User: How can a small helical binder cover a site where greasy side chains lie among acids and lysines, charged groups that are costly to take out of water? The target is porphobilinogen deaminase from Pseudomonadota.

Target sequence: MQKIRIISRNSQLAMWQANHVKEKLISANPGLFVDIIGITTEGDRILDKSLEKIGGKGLFIKELEYQLLHENADIAVHSLKDLPAKLPEEFILAAILEREDPHDAFVSNNYQSIDELPDGAIVGTSSARRSAILRKYYPQLEIKLLRGNLQTRLAKLDNGDYDAIILAVAGLKRLGLAERIKTILPAKIFVPAIGQGVLAVEILASRKNELLSLLKKIEDIDTSRLVGAEREMGRFMNASCNVPIAGYARMENNQLHLSAIIADPDNVSFYTAEITGDPDSYLQIGQECARLLLADGAQEILGKYL

Starting minibinder: MLSEEEQKEIREAIKVMESKLKDFQKVAKTTKPGFEKEYLEALIEFYKEAIEEGKELIEEEERK

In silico complex, binder last:
Amino acid sequence: MQKIRIISRNSQLAMWQANHVKEKLISANPGLFVDIIGITTEGDRILDKSLEKIGGKGLFIKELEYQLLHENADIAVHSLKDLPAKLPEEFILAAILEREDPHDAFVSNNYQSIDELPDGAIVGTSSARRSAILRKYYPQLEIKLLRGNLQTRLAKLDNGDYDAIILAVAGLKRLGLAERIKTILPAKIFVPAIGQGVLAVEILASRKNELLSLLKKIEDIDTSRLVGAEREMGRFMNASCNVPIAGYARMENNQLHLSAIIADPDNVSFYTAEITGDPDSYLQIGQECARLLLADGAQEILGKYL
Amino acid sequence: MLSEEEQKEIREAIKVMESKLKDFQKVAKTTKPGFEKEYLEALIEFYKEAIEEGKELIEEEERK
């Protein structure tokens, strides 16, 4: 009887993600036993609640990786957009799951779309990417910092602190809150975060031969190519998690199409790129997209975050 | 702007991180040289940075 242990944080979304991967693994591997090992101390629950306010997502990832290193668990499940473009060589992504809707959502109690917002309306976000897009295309709106987990952010909207907020469609759908979406924001303008909507399974590289036959069965090859292009663009640019960068790859007419944004958060420098090519060349497409951005001047933006 | 409840939550998180930092530092002292120790030392640095960021957020709010 084979057994896989998933290490997970205790947040509602993290547990949903771990259970989703558990269900996929069991369905694909009859007879497999999957256990979810949650972090259960009161200190860990306090930390899980507060770290999104402090910006400590890298710390979550490092703690999960520490548990894999000590073989206290076998796999970790991540939202791909939270991972650095380059992992330590001792770890690999062993499975990329089928992508959930990667779009951003417009959420508001009083307005049906972002175009209906009056001048001076307050839009909540703590995302540099979303803020840069708003400043570029909606300069008449006011951006106000919005921190916390998904439920906290919705509560602040409901309390009247904001006229609207922007959230990921995937997070809302996964937590059963799709009814909160007033409109799905078009990816042509609100280009998604790199890897948005995708779950990834991380393992120790040294355990690849042991685990990969089970984990490959839940891999979505098409998603893996698309987000591979997105992540390779970010890797080639050496973009940190604080850089206002977006990337969205999709298949159109059997071609891989990659849209990208990088912006200066302090000013209105805003660069875009679009590239289309053979999906078998997805890494090269990602690199060329990065080269287009750098040729236009984006290198100066990256220096501000070093 | 941090609410008073948000400030309280951040202060509690700092205390948790400081406790975890002490625990990882103890483990690091007894870990043999190698990749595991190097990874643990990197984790310790991530905790130090997160604690400092939390403290800076609280200090900025107190200056207002």

Advisor: It has to match both the shape and the polarity of that surface, here with two helices in 64 residues. All the structures and binding outcomes discussed come from computation, not measurement. Each variant carries one binder substitution and is compared with the parent, the best design up to that point.

User: F46, in the binder's second helix, rests against target G58, L59 and K62. What does F46S do?

Advisor: It is predicted to be advantageous, and this variant becomes the parent. Serine only grazes target L59 and K62, but binder F35 gains contact with target F91, and binder L43 with target E63. Removing the bulky ring may let the rest of the helix settle more closely.

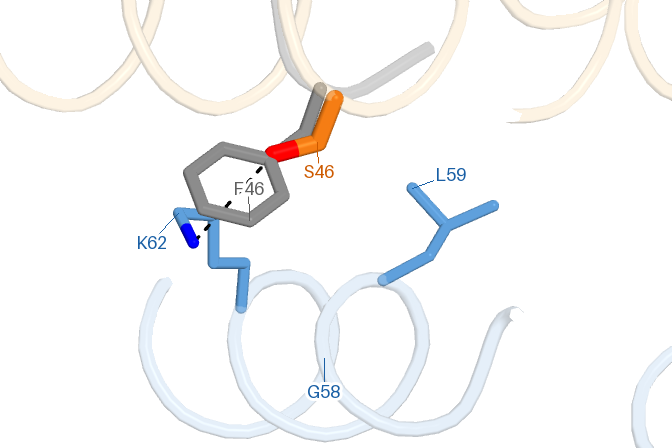
F46S beside target G58, L59 and K62, with the old side chain gray, the new one orange and target residues blue. Each close-up shows one of several predicted models, with close polar atoms joined by dashes; only those that persist from model to model count as bonds in the text.

User: In the first helix, binder K20 forms a salt bridge with target D44 and lies against target L47. How does K20I fare?

Advisor: This substitution is predicted to be severely damaging, so lysine stays. No reliable bound arrangement emerges, leaving no new contacts to interpret. A plausible cause is that isoleucine offers nothing polar to the carboxylate of target D44.

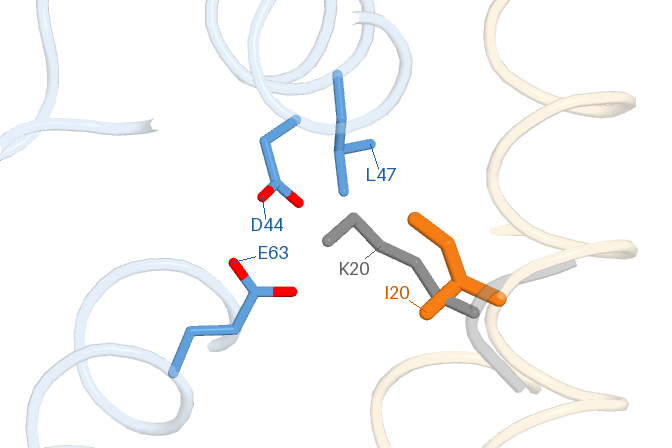
K20I with target D44, L47 and E63.

User: Binder G54, in the second helix, hardly reaches target I54. What about G54A?

Advisor: Alanine is predicted to be tolerated, with no clear gain, and the parent keeps glycine. The added methyl group meets target I54, while binder L43 loses its contact with target E63. The two changes may offset each other.

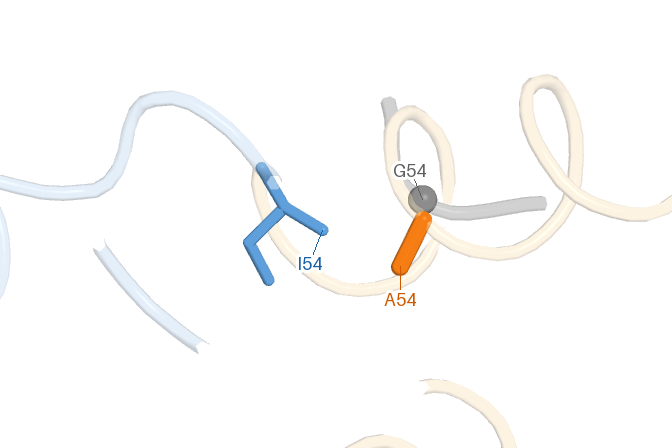
G54A next to target I54.

User: Binder F24, in the first helix, leans on target Y66. What happens with F24Y?

Advisor: The change is predicted to be advantageous and joins F46S in the parent. Tyrosine keeps the contact with target Y66, and also touches target E63 and hydrogen-bonds to it. The likely benefit is a hydroxyl that serves a nearby acid without giving up the aromatic packing.

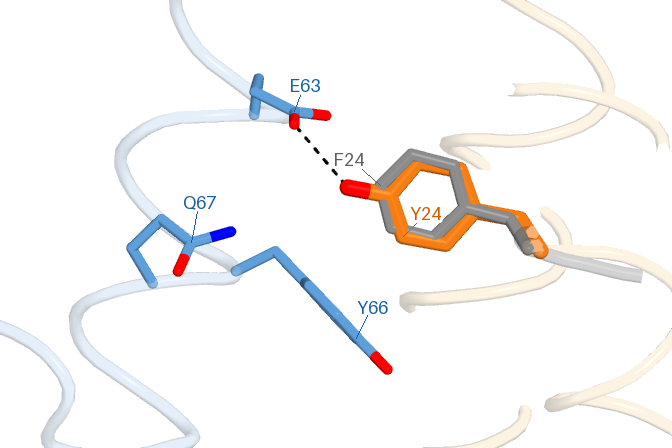
F24Y with target E63, Y66 and Q67.

User: In the second helix, binder Y39 sits among target K62, E65, Y66 and L69, hydrogen-bonding to E65 and the backbone of K62. How does Y39H compare?

Advisor: Histidine is predicted to be advantageous, making the parent F46S+F24Y+Y39H. It gives up the backbone hydrogen bond but keeps the one to target E65, along with the same neighbors. It also reaches target F91, which binder F35 stops touching. The smaller polar ring may fit this spot more comfortably, though the contacts alone do not explain the gain.

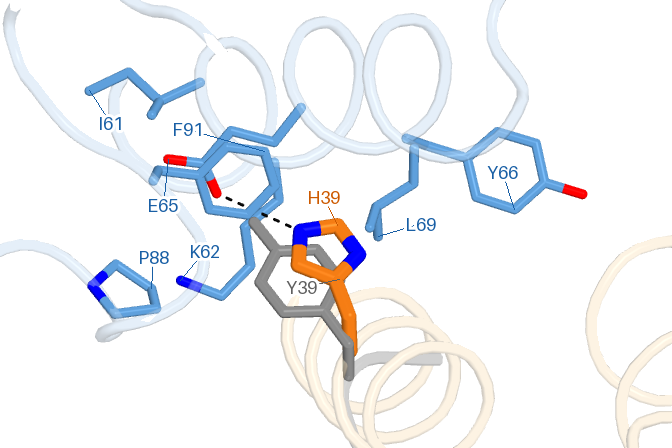
Y39H among target K62, E65, Y66, L69 and F91.

User: Binder K64, at the end of the chain, has no lasting contact with the target. Does K64R matter?

Advisor: The swap is predicted to be neutral and is not carried forward. Arginine finds no steady partner either, as might be expected when one positive side chain replaces another away from the interface.

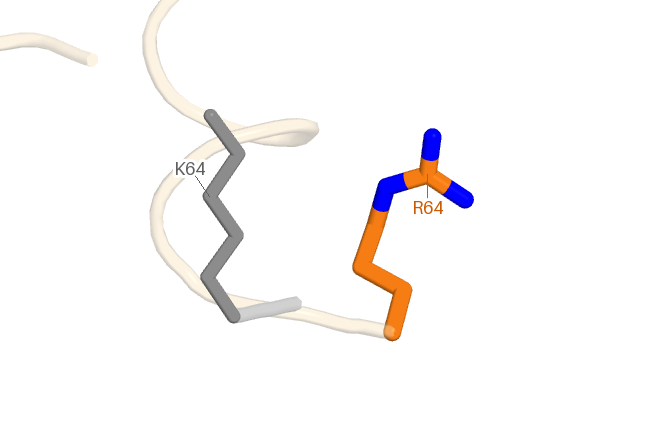
K64R, with the old binder laid onto the new pose and no target residue near enough to draw.

User: Early in the first helix, binder E6 touches target K53 and forms a salt bridge with target K156. What is the effect of E6V?

Advisor: It is predicted to be damaging, and glutamate remains. Valine still touches target K53 but cannot pair with target K156. That suggests the charge contributes something that nonpolar contact does not replace, although valine's weaker preference for helices could also play a part.

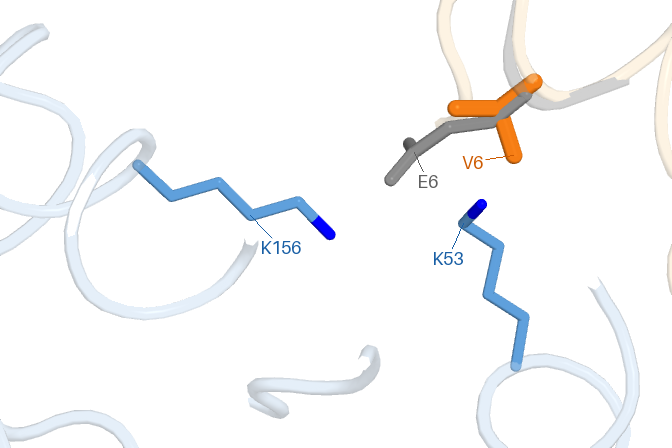
E6V beside target K53 and K156.

User: Back at binder K20, with its salt bridge to target D44 and contact with target L47, what does K20H do?

Advisor: This variant is predicted to be tolerated, without displacing the parent. Histidine hydrogen-bonds to target D44 and leaves target L47. Elsewhere, binder E6 gains a salt bridge to target K53, binder A13 and F35 reach target L47 and P88 respectively, and binder V16 loses target I46. Set beside K20I, this suggests that a polar partner for the aspartate matters more than lysine itself.

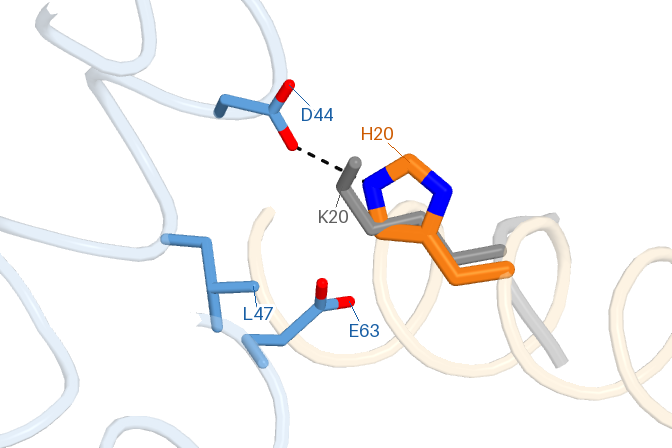
K20H with target D44, L47 and E63.

User: Binder A50, in the second helix, just brushes target I54 and L59. And A50H?

Advisor: Little change is predicted, so the substitution is tolerated but not kept. Histidine lies against target L59 and hydrogen-bonds to the backbone of target G55. Binder F35 gains target P88 and F91, while binder S46 loses target L59. The new hydrogen bond may only repay the cost of taking its partners out of water.

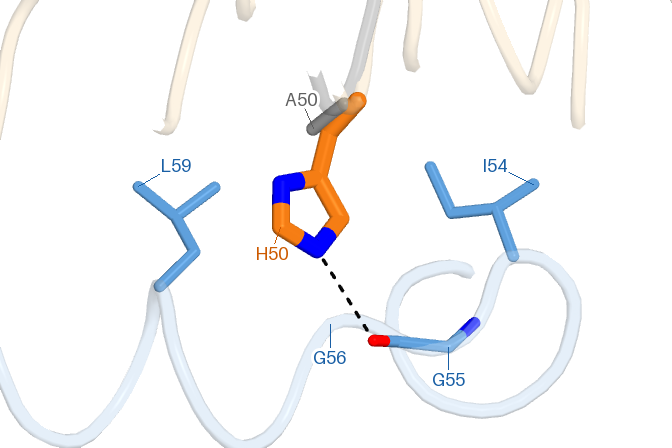
A50H near target I54, G55, G56 and L59.

User: One turn along, binder E53 makes only glancing contact with target I54 and G55. What comes of E53R?

Advisor: Reversing the charge is predicted to be tolerated, leaving the parent as it is. Arginine hydrogen-bonds to the backbone of target G55, but restraining such a long, flexible side chain may cost about as much as the bond returns.

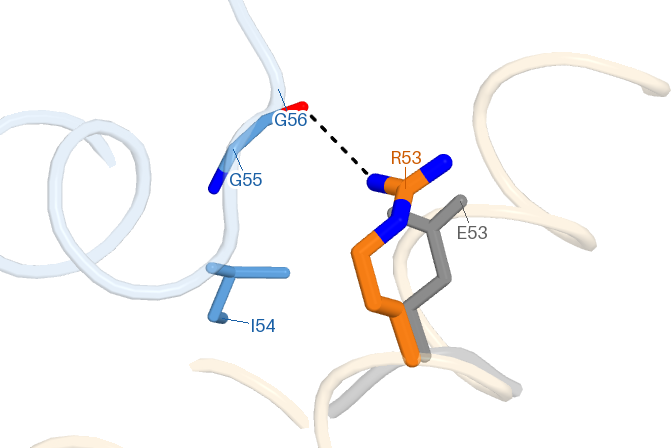
E53R near target I54, G55 and G56.

User: Binder L43, in the second helix, nestles against target K62, E63 and Y66. How does L43G turn out?

Advisor: Glycine is predicted to be highly damaging, so leucine is retained. Only faint contacts with target L59 and K62 are left at this position. Removing the side chain probably opens a gap in the middle of the interface, and glycine may also loosen the helix.

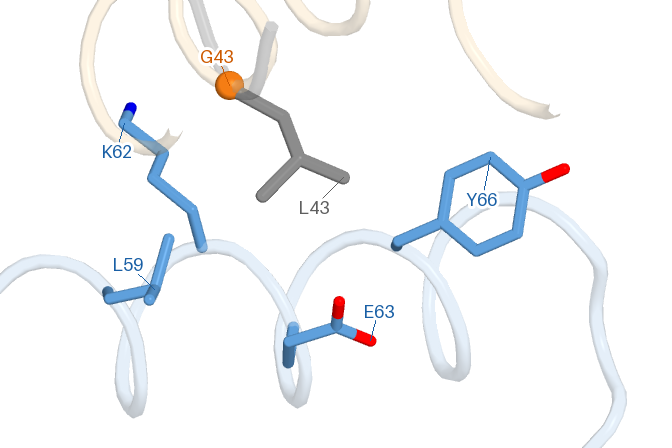
L43G with target L59, K62, E63 and Y66.

User: On the same helix, binder Y47 contacts target L59 and E63 and hydrogen-bonds to the latter. What about Y47M?

Advisor: Methionine is predicted to be tolerated, about level with the parent, which keeps tyrosine. It holds on to target L59 but not E63, and binder Y24 also stops packing against that glutamate. Meanwhile, binder K20 forms a salt bridge with target E63 and binder A13 meets target L47, which may make up for the losses.

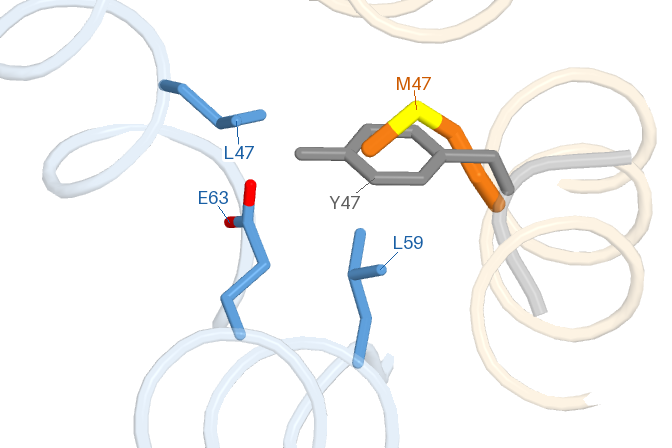
Y47M beside target L47, L59 and E63.

User: Binder V16, in the first helix, covers target G43, I46 and L47. What does V16H change?

Advisor: The net effect is predicted to be neutral, and valine stays. Histidine touches target G43, D44 and L47, hydrogen-bonding to both the side chain and the backbone of D44, but drops I46. Target L47 gains binder A13 and loses binder K20. This looks like an even trade of nonpolar contact for polar bonds.

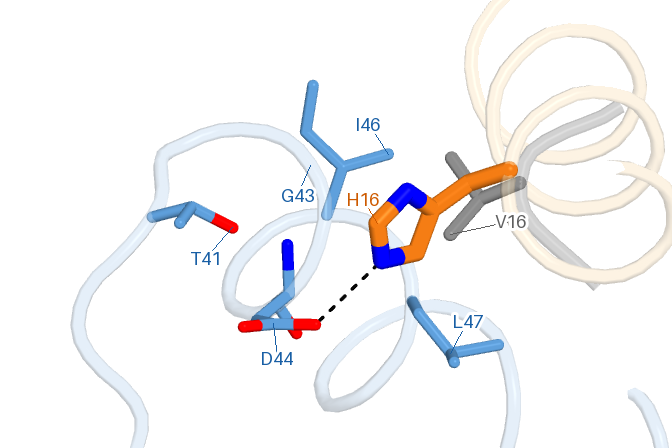
V16H among target G43, D44, I46 and L47.

User: Binder Y47 still lies against target L59 and E63, with its hydrogen bond to E63. How does Y47D fare?

Advisor: Aspartate is predicted to be tolerated, though it brings no gain and is not adopted. It touches only target L59. Binder K20 again forms a salt bridge with target E63 and binder M17 reaches target L59, while binder E9 loses its salt bridge to target K49 and binder Y24 its packing against target E63. With two such different replacements accepted, the tyrosine seems dispensable, perhaps because the binder's lysine can take over the acid.

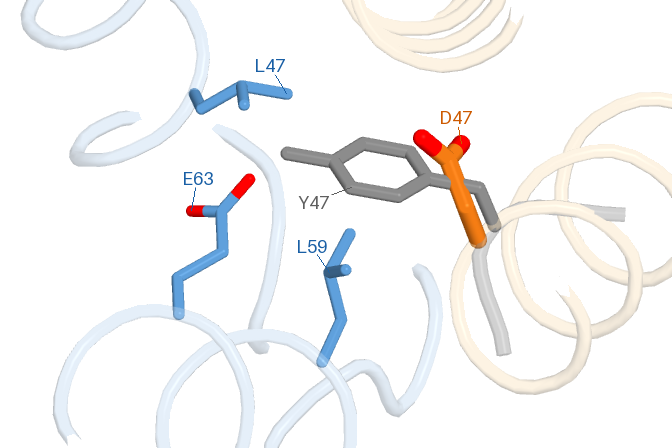
Y47D beside target L47, L59 and E63.

User: Which design comes out best overall?

Advisor: F46S+F24Y+Y39H is predicted to be strongly advantageous over the starting design, and its interface is modelled with confidence.

Its sequence: MLSEEEQKEIREAIKVMESKLKDYQKVAKTTKPGFEKEHLEALIESYKEAIEEGKELIEEEERK

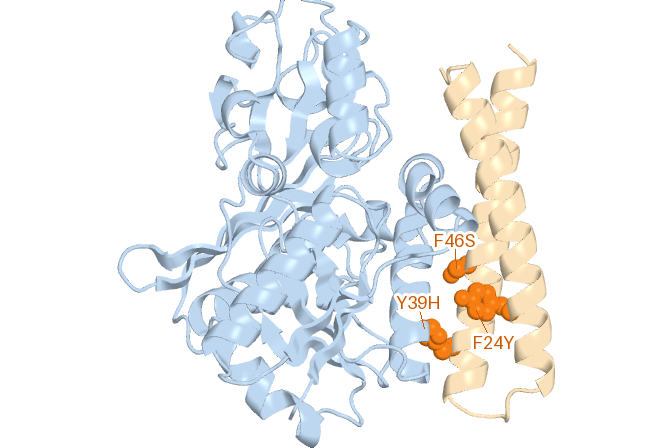
The whole final complex, with the target pale blue, the binder pale orange and side chains that differ from the start as orange spheres.

User: What does this target want from a binder?

Advisor: The predictions favor a well-filled center around target K62, E63 and Y66, with polar partners for the nearby charges. On the binder, that means a substantial nonpolar side chain such as leucine at 43, a ring at 24 that can hydrogen-bond to target E63, and a compact polar ring at 39 facing target E65. Small serine is preferred to phenylalanine at 46. Along the first helix, they favor an acid at 6 for target K156 and a hydrogen-bond donor, lysine or histidine, at 20 for target D44.

Binder positions 16, 47, 50, 53, 54 and 64 accept the substitutions tried without improving, so an added contact is not in itself a gain. What the predictions argue against is stripping the side chain from position 43, or replacing the polar partners at 6 and 20 with branched hydrocarbon side chains.